The target is the PpiC domain of the chaperone SurA from Idiomarina loihiensis.

Target sequence: QTEYRLAQILISADSNSSQAELEKAKERANTVLNLLDKGSDFADLAVRSSSGSAALDGGDLGWMTVNGMPTLFAEAVDGKSVGDVVGPIRSGIGFHILKVQD

Starting binder: EAARELRRRARREMRERLQGMSREQLLALFGRVVLALERLRASASSSSSSSDVHRFVRNVLRAAREYIALHFSEEELREAVRRARRRQ

Co-folded model of the target and the binder:
Amino acid sequence: QTEYRLAQILISADSNSSQAELEKAKERANTVLNLLDKGSDFADLAVRSSSGSAALDGGDLGWMTVNGMPTLFAEAVDGKSVGDVVGPIRSGIGFHILKVQD
Amino acid sequence: EAARELRRRARREMRERLQGMSREQLLALFGRVVLALERLRASASSSSSSSDVHRFVRNVLRAAREYIALHFSEEELREAVRRARRRQ
């Protein structure tokens, strides 16, 4: 059974957010993605920019099986390789950026 | 550091427990978690400083909210909170 070790950066925008709040959150997520594309360290950006519960741990979510992770994440990482970054992924709590760590 | 490892262990154990719950149980828990986080935020505002225990519990609750939210639509999550508010 395939397992992924994932890291996350979460840019918060809950389901009650206004359209303006959502656009700002999406813009912030895209800024983070651009910095990652330019070679910024994912763990460092997680500490500085993530609202996620794992932010202080560099965003590390640990090992998860495909069946044990959210379908939204499983679909996003399908076919990706170690080092790949995917996102932004919208959920009811914000925009997610994922890195396949192994 | 010990705090980092404790946070990782707590999140892992929470995730494992949540994987065994039904969709109905998860939605009910989501509503309760959101309300608990609101109460913790209000408590921190009435105190000039937060304890390490307060921050730890908030971190675990945030992890639960994050995990659950990824399995449901925004409408389902909003309704779960509304139902939890009607109880208390």
């Amino acid at each position: 059974q395939t397992e992924y070790r994932l890291a996350q950066i979460l840019i918060s925008a809950d389901s009650n957010s206004s359209q303006a709040e959502l656009e700002k959150a999406k813009e912030r997520a895209n800024t983070v993605l651009n910095l990652l594309d330019k070679g910024s360290d994912f763990a460092d950006l997680a500490v500085r920019s993530s609202s996620g519960s794992a932010a202080l741990d560099g965003g590390d979510l640990g090992w998860m099986t495909v069946n044990g992770m959210p379908t939204l994440f499983a679909e996003a990482v399908d076919g990706k390789s170690v080092g790949d970054v995917v996102g932004p992924i919208r959920s009811g709590i914000g925009f997610h950026i994922l890195k396949v760590q192994d | 550091e010990a705090a980092r490892e404790l946070r990782r262990r707590a999140r892992r154990e929470m995730r494992e427990r949540l994987q065994g719950m039904s969709r109905e149980q998860l939605l009910a828990l989501f509503g309760r978690v959101v309300l608990a986080l609101e109460r913790l935020r209000a408590s921190a505002s009435s105190s000039s400083s937060s304890s390490d225990v307060h921050r730890f519990v908030r971190n675990v609750l945030r992890a639960a909210r994050e995990y659950i939210a990824l399995h449901f639509s925004e409408e389902e999550l909003r309704e779960a909170v509304r139902r939890a508010r009607r109880r208390q």

All structures and binding effects described here are computed predictions, with no experimental measurement behind them.

## Trial 1: R15W

Arg15, in the binder's first helix, hydrogen-bonds to the backbone of target Leu61 and rests against Met64. What does R15W do?

Predicted affinity is about the same, and the starting design stays. Tryptophan keeps the Met64 contact but loses the hydrogen bond, which suggests that this bond contributes little.

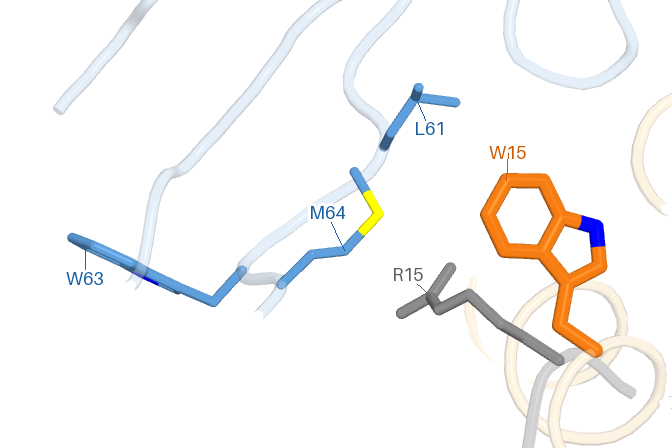
R15W near target Leu61, Trp63 and Met64, with the old side chain gray, the new one orange and target residues blue. Throughout, dashed lines are the polar contacts of just the one model drawn; a bond that most other predictions lack is treated as absent in the text.

## Trial 2: R78Q

In the fourth helix, binder Arg78 lies against target Ser15 and hydrogen-bonds to its backbone. How does the neutral replacement R78Q fare?

The prediction hardly moves, so arginine remains. Glutamine still reaches Ser15, without the hydrogen bond. A positive charge seems unnecessary beside this polar loop.

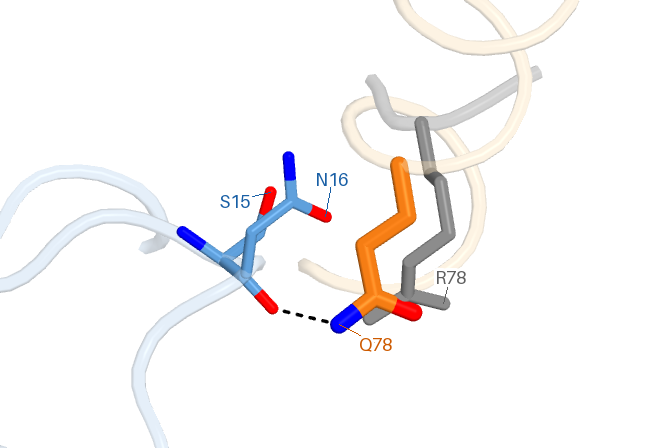
R78Q beside target Ser15 and Asn16.

## Trial 3: N59S and L70A

In the binder's third helix, Asn59 hydrogen-bonds to the backbone of target Ser53, and Leu70 touches target Pro70, Phe73 and His96. What happens when N59S and L70A shrink both?

Predicted affinity is higher, and both mutations are carried forward. Ser59 only grazes target Ser53. Ala70 nestles against target Pro70, Leu72 and Phe73, forming a backbone-to-backbone hydrogen bond with Leu72, and binder Tyr67 now meets target Pro70. The smaller side chain may let the helix approach more closely, though this trial cannot divide the credit.

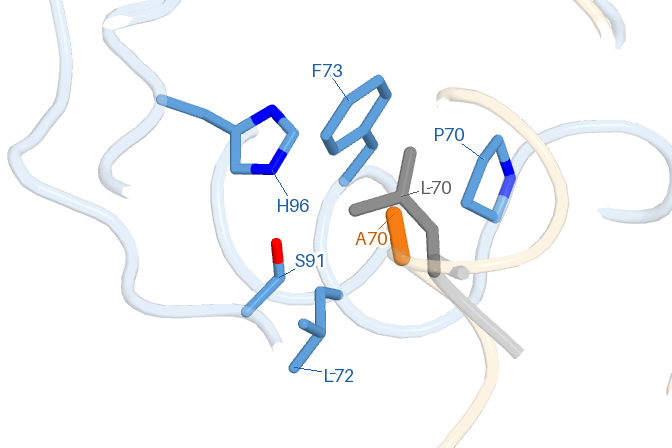
L70A among target Pro70, Leu72, Phe73, Ser91 and His96.

## Trial 4: H71E

Binder His71, also in the third helix, leans on target Pro70. What is the effect of an acid here, H71E?

The mutation is predicted to stabilize the complex and joins the best design so far. Glutamate keeps the Pro70 contact and hydrogen-bonds to both the side chain and backbone of target Thr71. That threonine lies near the start of a helix, where exposed backbone NH groups welcome an acceptor, which probably explains the gain.

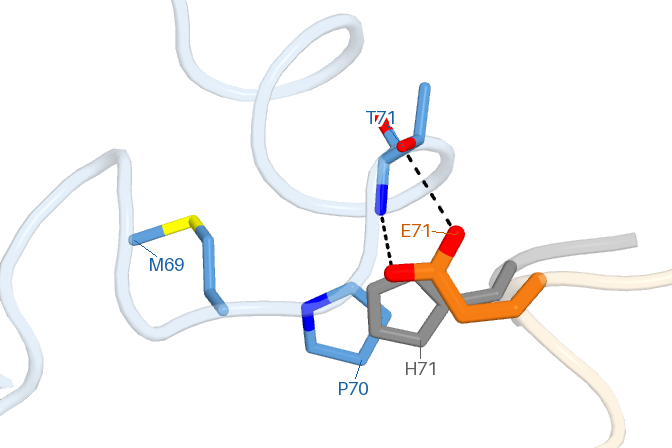
H71E next to target Met69, Pro70 and Thr71.

## Trial 5: R62E and A70D

In the third helix, binder Arg62 touches target Ser51 and Ser53 and hydrogen-bonds to the Ser51 backbone, while Ala70 sits against target Pro70, Leu72 and Phe73. How do R62E and A70D perform together?

By the model, this variant is far less likely to bind, and it is dropped. It has no reliable placement on the target. Aspartate would bury a charge among nonpolar residues, and glutamate cannot donate arginine's hydrogen bond, so either could be responsible.

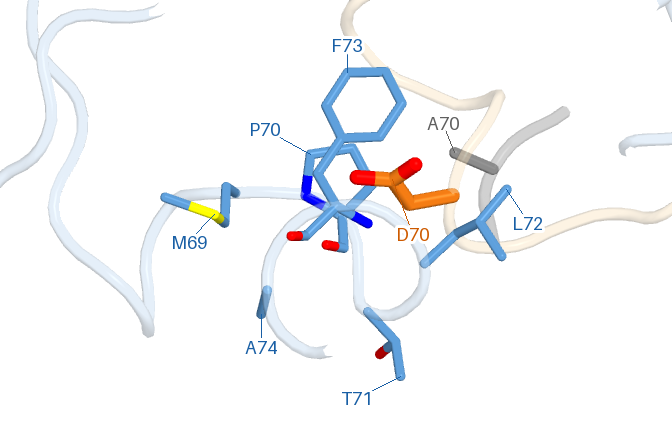
A70D laid onto the earlier design's pose, near target Pro70, Leu72 and Phe73.

## Trial 6: E74A

Binder Glu74, in the fourth helix, forms a salt bridge with target Arg90 and touches Gly92. What follows from trimming it with E74A?

Predicted affinity is much lower, and glutamate stays. The model can no longer position the binder with confidence. Alanine offers Arg90 no charged partner, so the salt bridge is probably an important anchor.

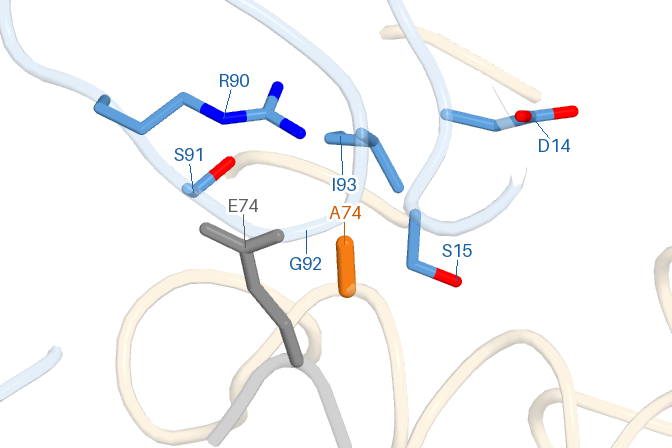
E74A laid onto the earlier design's pose, near target Ser15, Arg90 and Gly92.

## Trial 7: A70L

Binder Ala70 contacts target Pro70, Leu72 and Phe73, with a backbone hydrogen bond to Leu72. What does restoring leucine alone, A70L, do?

It comes out behind in the prediction, and alanine is kept. Leucine regains target His96 but loses Leu72 and the backbone bond, while binder Tyr67 leaves target Pro70. This single change supports the idea that a small residue lets the two backbones meet.

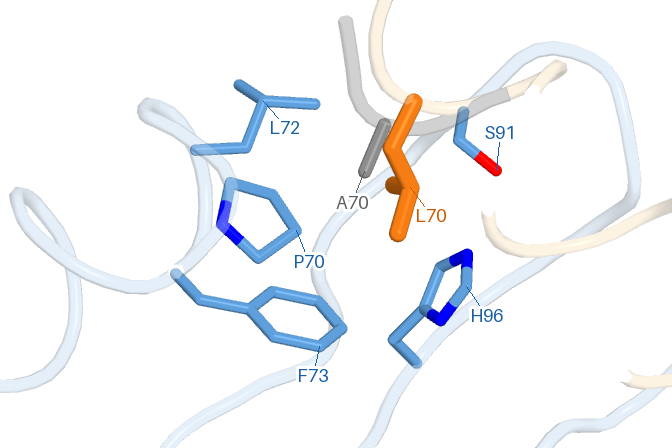
A70L among target Pro70, Leu72, Phe73, Ser91 and His96.

## Trial 8: E74D

Binder Glu74 pairs with target Arg90 and lies against Gly92. How does a shorter acid, E74D, compare?

The two are level in the prediction, and glutamate remains. Aspartate preserves the salt bridge and hydrogen-bonds to the backbone of target Gly92. Set beside the alanine result, this suggests that charge matters more than exact length.

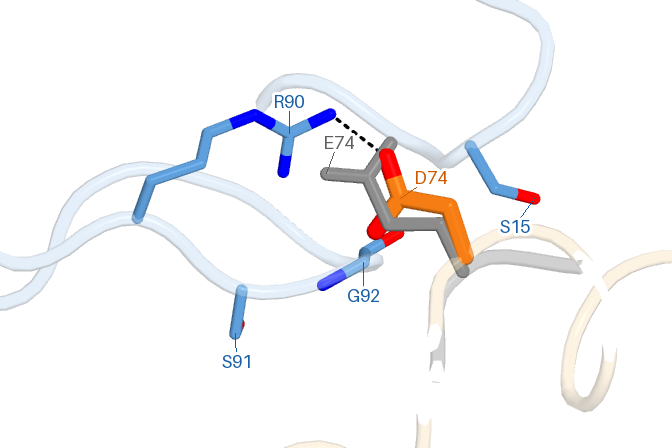
E74D near target Ser15, Arg90, Ser91 and Gly92.

## Trial 9: E71N

Binder Glu71 touches target Pro70 and hydrogen-bonds to the side chain and backbone of Thr71. What happens when E71N removes its charge?

Predicted affinity is essentially unchanged, so the best design so far stands. Asparagine makes the same kinds of hydrogen bond to target Thr71. The advantage over histidine therefore seems to come from a well-placed acceptor, charged or not.

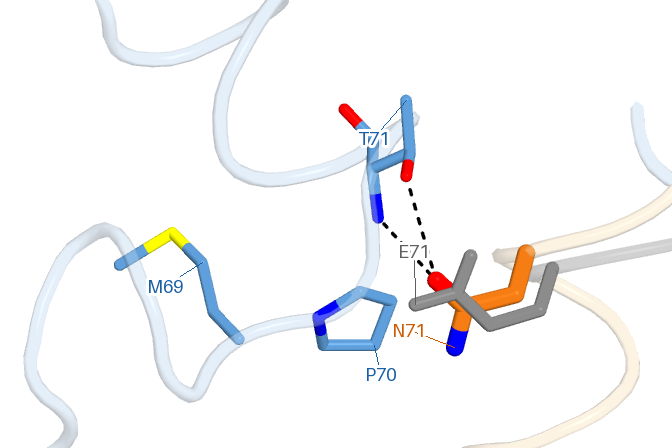
E71N next to target Met69, Pro70 and Thr71.

## Trial 10: L77R

Leu77, in the binder's fourth helix, covers target Gly92. What does the long, charged replacement L77R do?

It is predicted to destabilize the complex severely and is discarded. No dependable binding arrangement emerges. Glycine leaves a flat surface that a nonpolar residue can cover, and arginine may crowd that spot or be repelled by target Arg90 nearby.

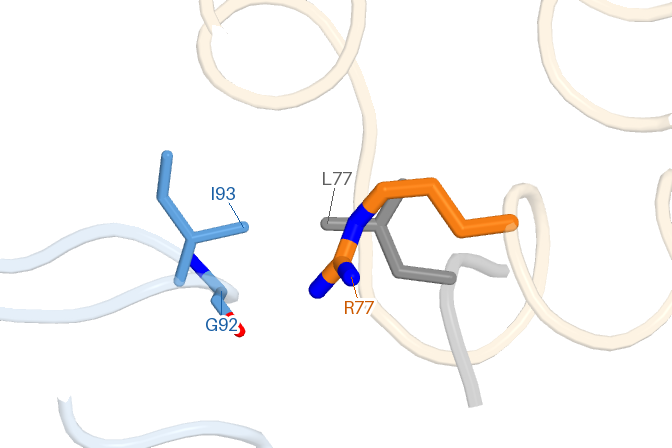
L77R beside target Gly92 and Ile93.

## Trial 11: R11M

In the first helix, binder Arg11 lies along target Ser53 and Ala54 and forms a salt bridge with Asp57. How does R11M, long but uncharged, fare?

The variant falls far behind in the prediction, and arginine stays. Methionine makes no lasting contact with the target, and binder Ser59 loses a hydrogen bond to the backbone of target Ser53. Length alone appears insufficient on this polar, acidic loop.

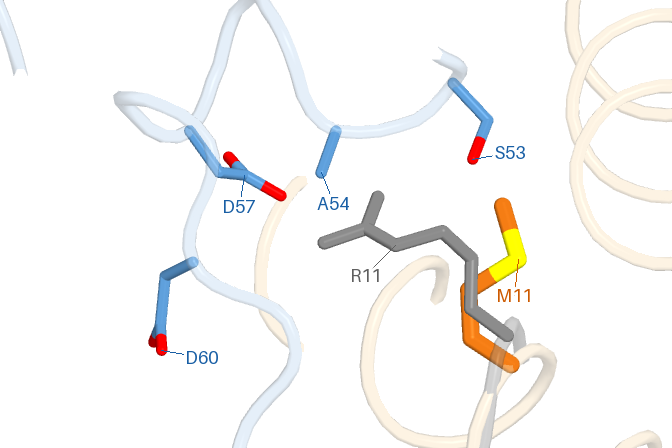
R11M facing target Ser53, Ala54, Asp57 and Asp60.

## Trial 12: R11D

Binder Arg11 again starts out against target Ser53, Ala54 and Asp57. What comes of reversing its charge with R11D?

Binding is much less likely, by the model, and the mutation is not kept. Aspartate also fails to engage the target. Binder Arg8 picks up a salt bridge to target Asp57, apparently without compensating. Repulsion may contribute, but the methionine result suggests that losing arginine's interactions is enough.

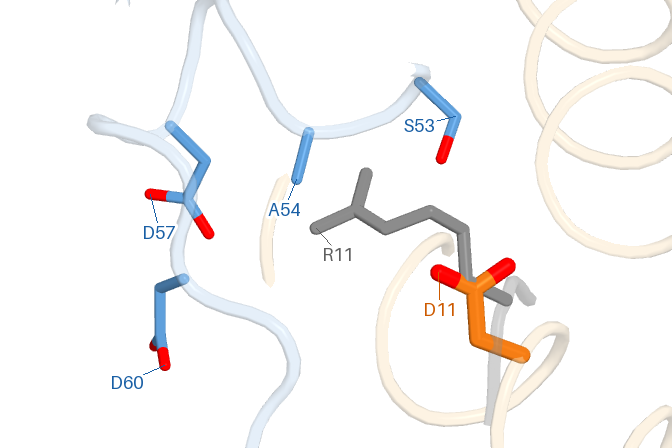
R11D facing target Ser53, Ala54, Asp57 and Asp60.

## Trial 13: E1S

Glu1, at the binder's amino terminus, has no persistent contact with the target. Does E1S change anything?

Predicted affinity is higher, and this becomes the best design so far. Serine does not engage the target either. Elsewhere, binder Arg15 regains its hydrogen bond to target Leu61 and Tyr67 reaches Met69, while binder Glu66 loses contact with target Gly52 and Ile93. These shifts do not clearly explain the gain.

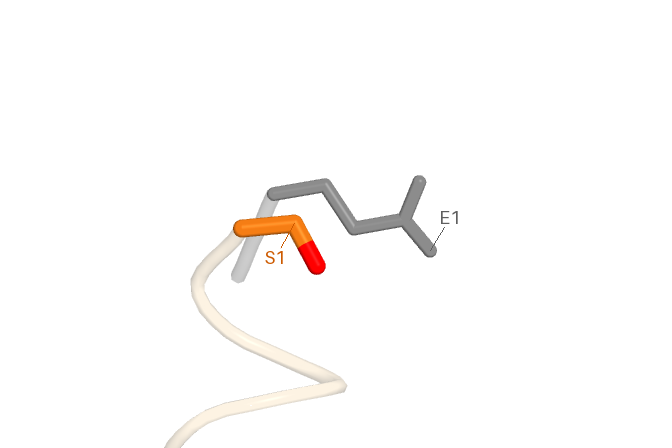
E1S, with no target residue close enough to be drawn.

## Trial 14: R11H

Besides its contacts with target Ser53, Ala54 and Asp57, binder Arg11 now hydrogen-bonds to the backbone of target Asp60. What does R11H do?

Predicted affinity is lower, so arginine is retained. Histidine touches only target Ser53, and binder Arg62 loses its hold on target Ser51. Shorter and mostly neutral, histidine probably lacks the combination of reach and charge that methionine and aspartate also failed to supply.

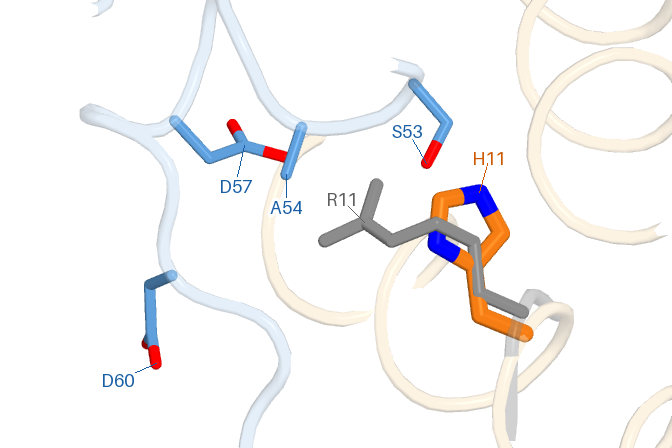
R11H facing target Ser53, Ala54, Asp57 and Asp60.

## Trial 15: R15W

Binder Arg15 touches target Met64 and hydrogen-bonds to the Leu61 backbone. How does R15W behave in the current design?

Once more the prediction is about even, and arginine stays. Tryptophan gives up the hydrogen bond but now spreads across target Met64, Pro70 and Phe73. The extra nonpolar contact brings no net predicted benefit, so this position seems tolerant of different chemistries.

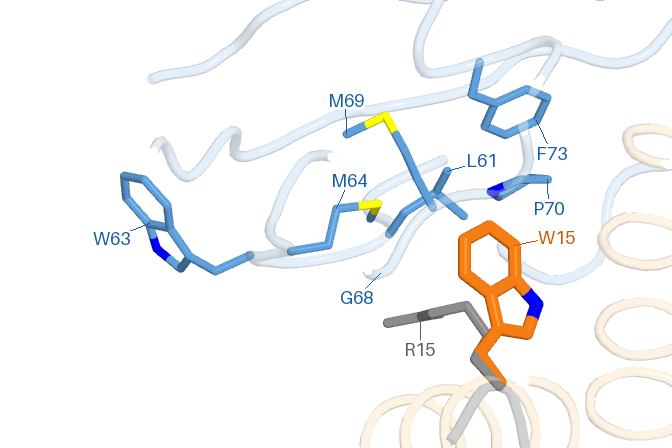
R15W near target Leu61, Met64, Pro70 and Phe73.

## Trial 16: L18A and S50K

Neither binder Leu18, in the first helix, nor Ser50, in a loop, contacts the target consistently. What is the effect of L18A with S50K?

The pair is predicted to destabilize the complex greatly and is rejected. The model finds no convincing way to dock the binder. Direct contacts offer no explanation; Leu18 may support the binder's own fold, but the two mutations are not tested separately.

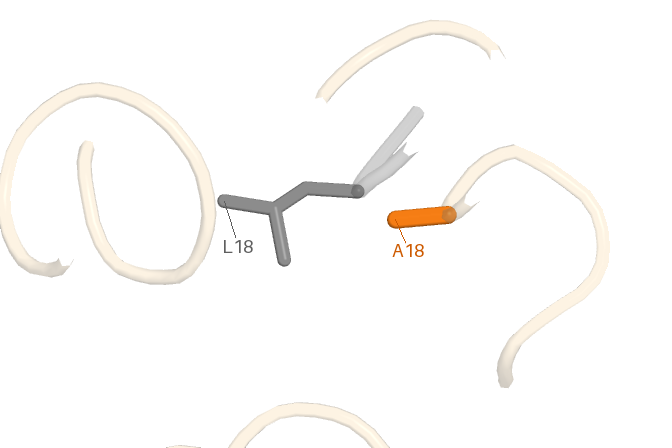
L18A laid onto the earlier design's pose, with no target residue close enough to be drawn.

## Trial 17: S45A and R82E

Binder Ser45, in a loop, and Arg82, in the fourth helix, also lack regular target contacts. How do S45A and R82E fare?

Predicted affinity holds steady, and neither is adopted. Both new residues stay clear of the target, which is probably why even a charge reversal is tolerated.

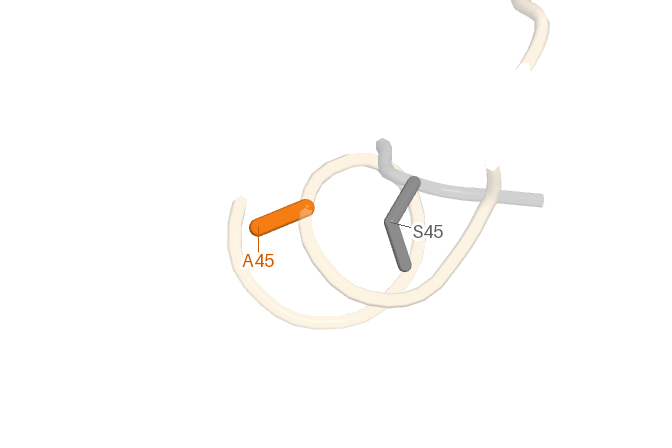
S45A, with no target residue close enough to be drawn.

## Trial 18: A69M and R78N

Binder Ala69, in the third helix, touches target Ile93, while Arg78 lies against and hydrogen-bonds to target Ser15 and Asn16. What do A69M and R78N do together?

The variant comes out far behind in the prediction and is set aside. Methionine reaches target Leu72, Phe73, Ser91 and Ile93, but binder Ala70 loses its backbone bond to Leu72. Asparagine hydrogen-bonds only to target Ser15. Since glutamine was tolerated at position 78 earlier, methionine wedging the backbones apart is a plausible cause, though neither mutation is isolated.

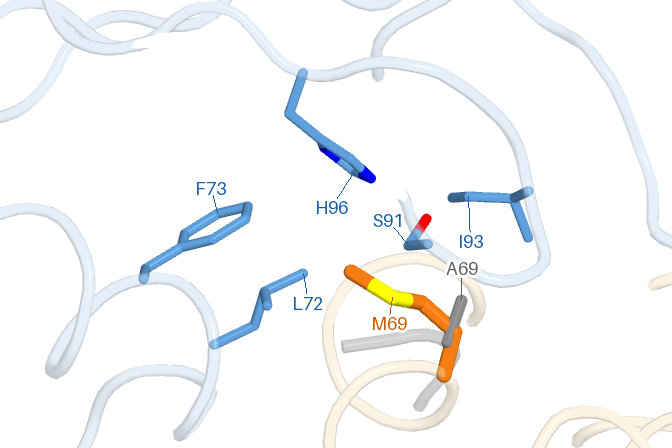
A69M among target Leu72, Phe73, Ser91, Ile93 and His96.

## Trial 19: A63L

Binder Ala63, in the third helix, just brushes target Ser53. What happens with the larger side chain of A63L?

The model rates the variant less likely to bind, and alanine stays. Leucine is still only marginally in contact with Ser53. Binder Arg4, Arg55 and Tyr67 lose interactions with target Asp57, Leu56 and Met69, respectively, so the added bulk may shift the binder's helices.

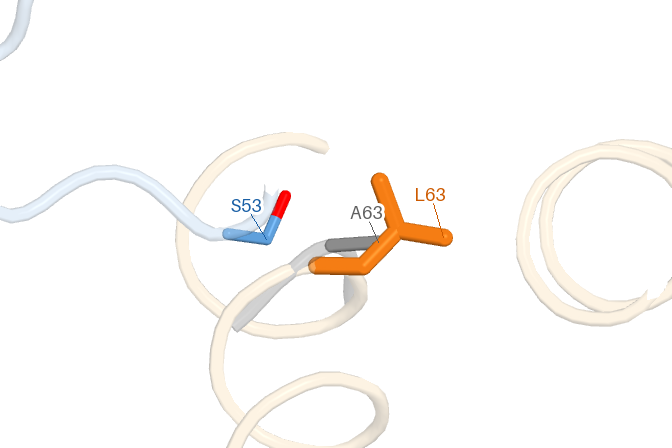
A63L near target Ser53.

## The best design and what the predictions favor

The best design overall comes from trial 13. It carries E1S, N59S, L70A and H71E, and its predicted affinity is far higher than that of the starting binder.

Final binder: SAARELRRRARREMRERLQGMSREQLLALFGRVVLALERLRASASSSSSSSDVHRFVRSVLRAAREYIAAEFSEEELREAVRRARRRQ

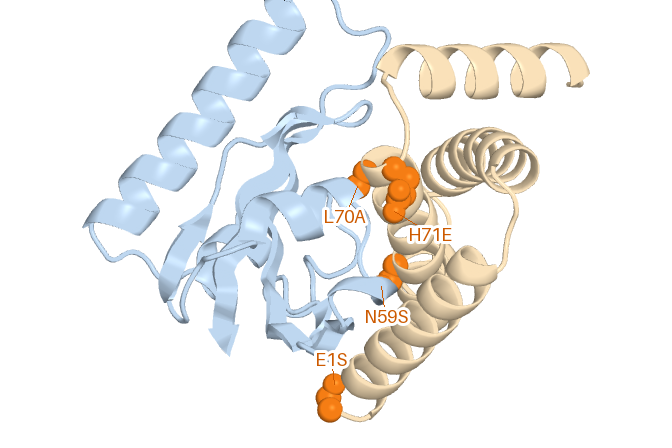
The final complex, with the target pale blue, the binder pale orange and side chains that differ from the start as orange spheres.

The predictions favor charged partners at two sites. Binder position 11 does best with arginine, which reaches target Asp57 and Asp60, accompanied by binder Arg4, Arg7 and Arg8. Position 74 calls for an acid, glutamate or aspartate, opposite target Arg90.

Against target Pro70, Leu72 and Phe73, the model prefers a small nonpolar residue at binder position 70, allowing a backbone hydrogen bond. Position 71 suits an acceptor for target Thr71, either glutamate or asparagine. Leucine is preferred to arginine at position 77, over target Gly92. Binder Arg62 and Glu66 hydrogen-bond to the target's Ser51 to Ser53 loop, though neither is tested alone, and positions 15 and 78 allow some variation.

The predictions argue against removing the charges at binder positions 11 and 74, and against adding bulk at 63, 70 and possibly 69. More contact does not by itself raise predicted affinity here, and residues away from the interface cannot be assumed free to change.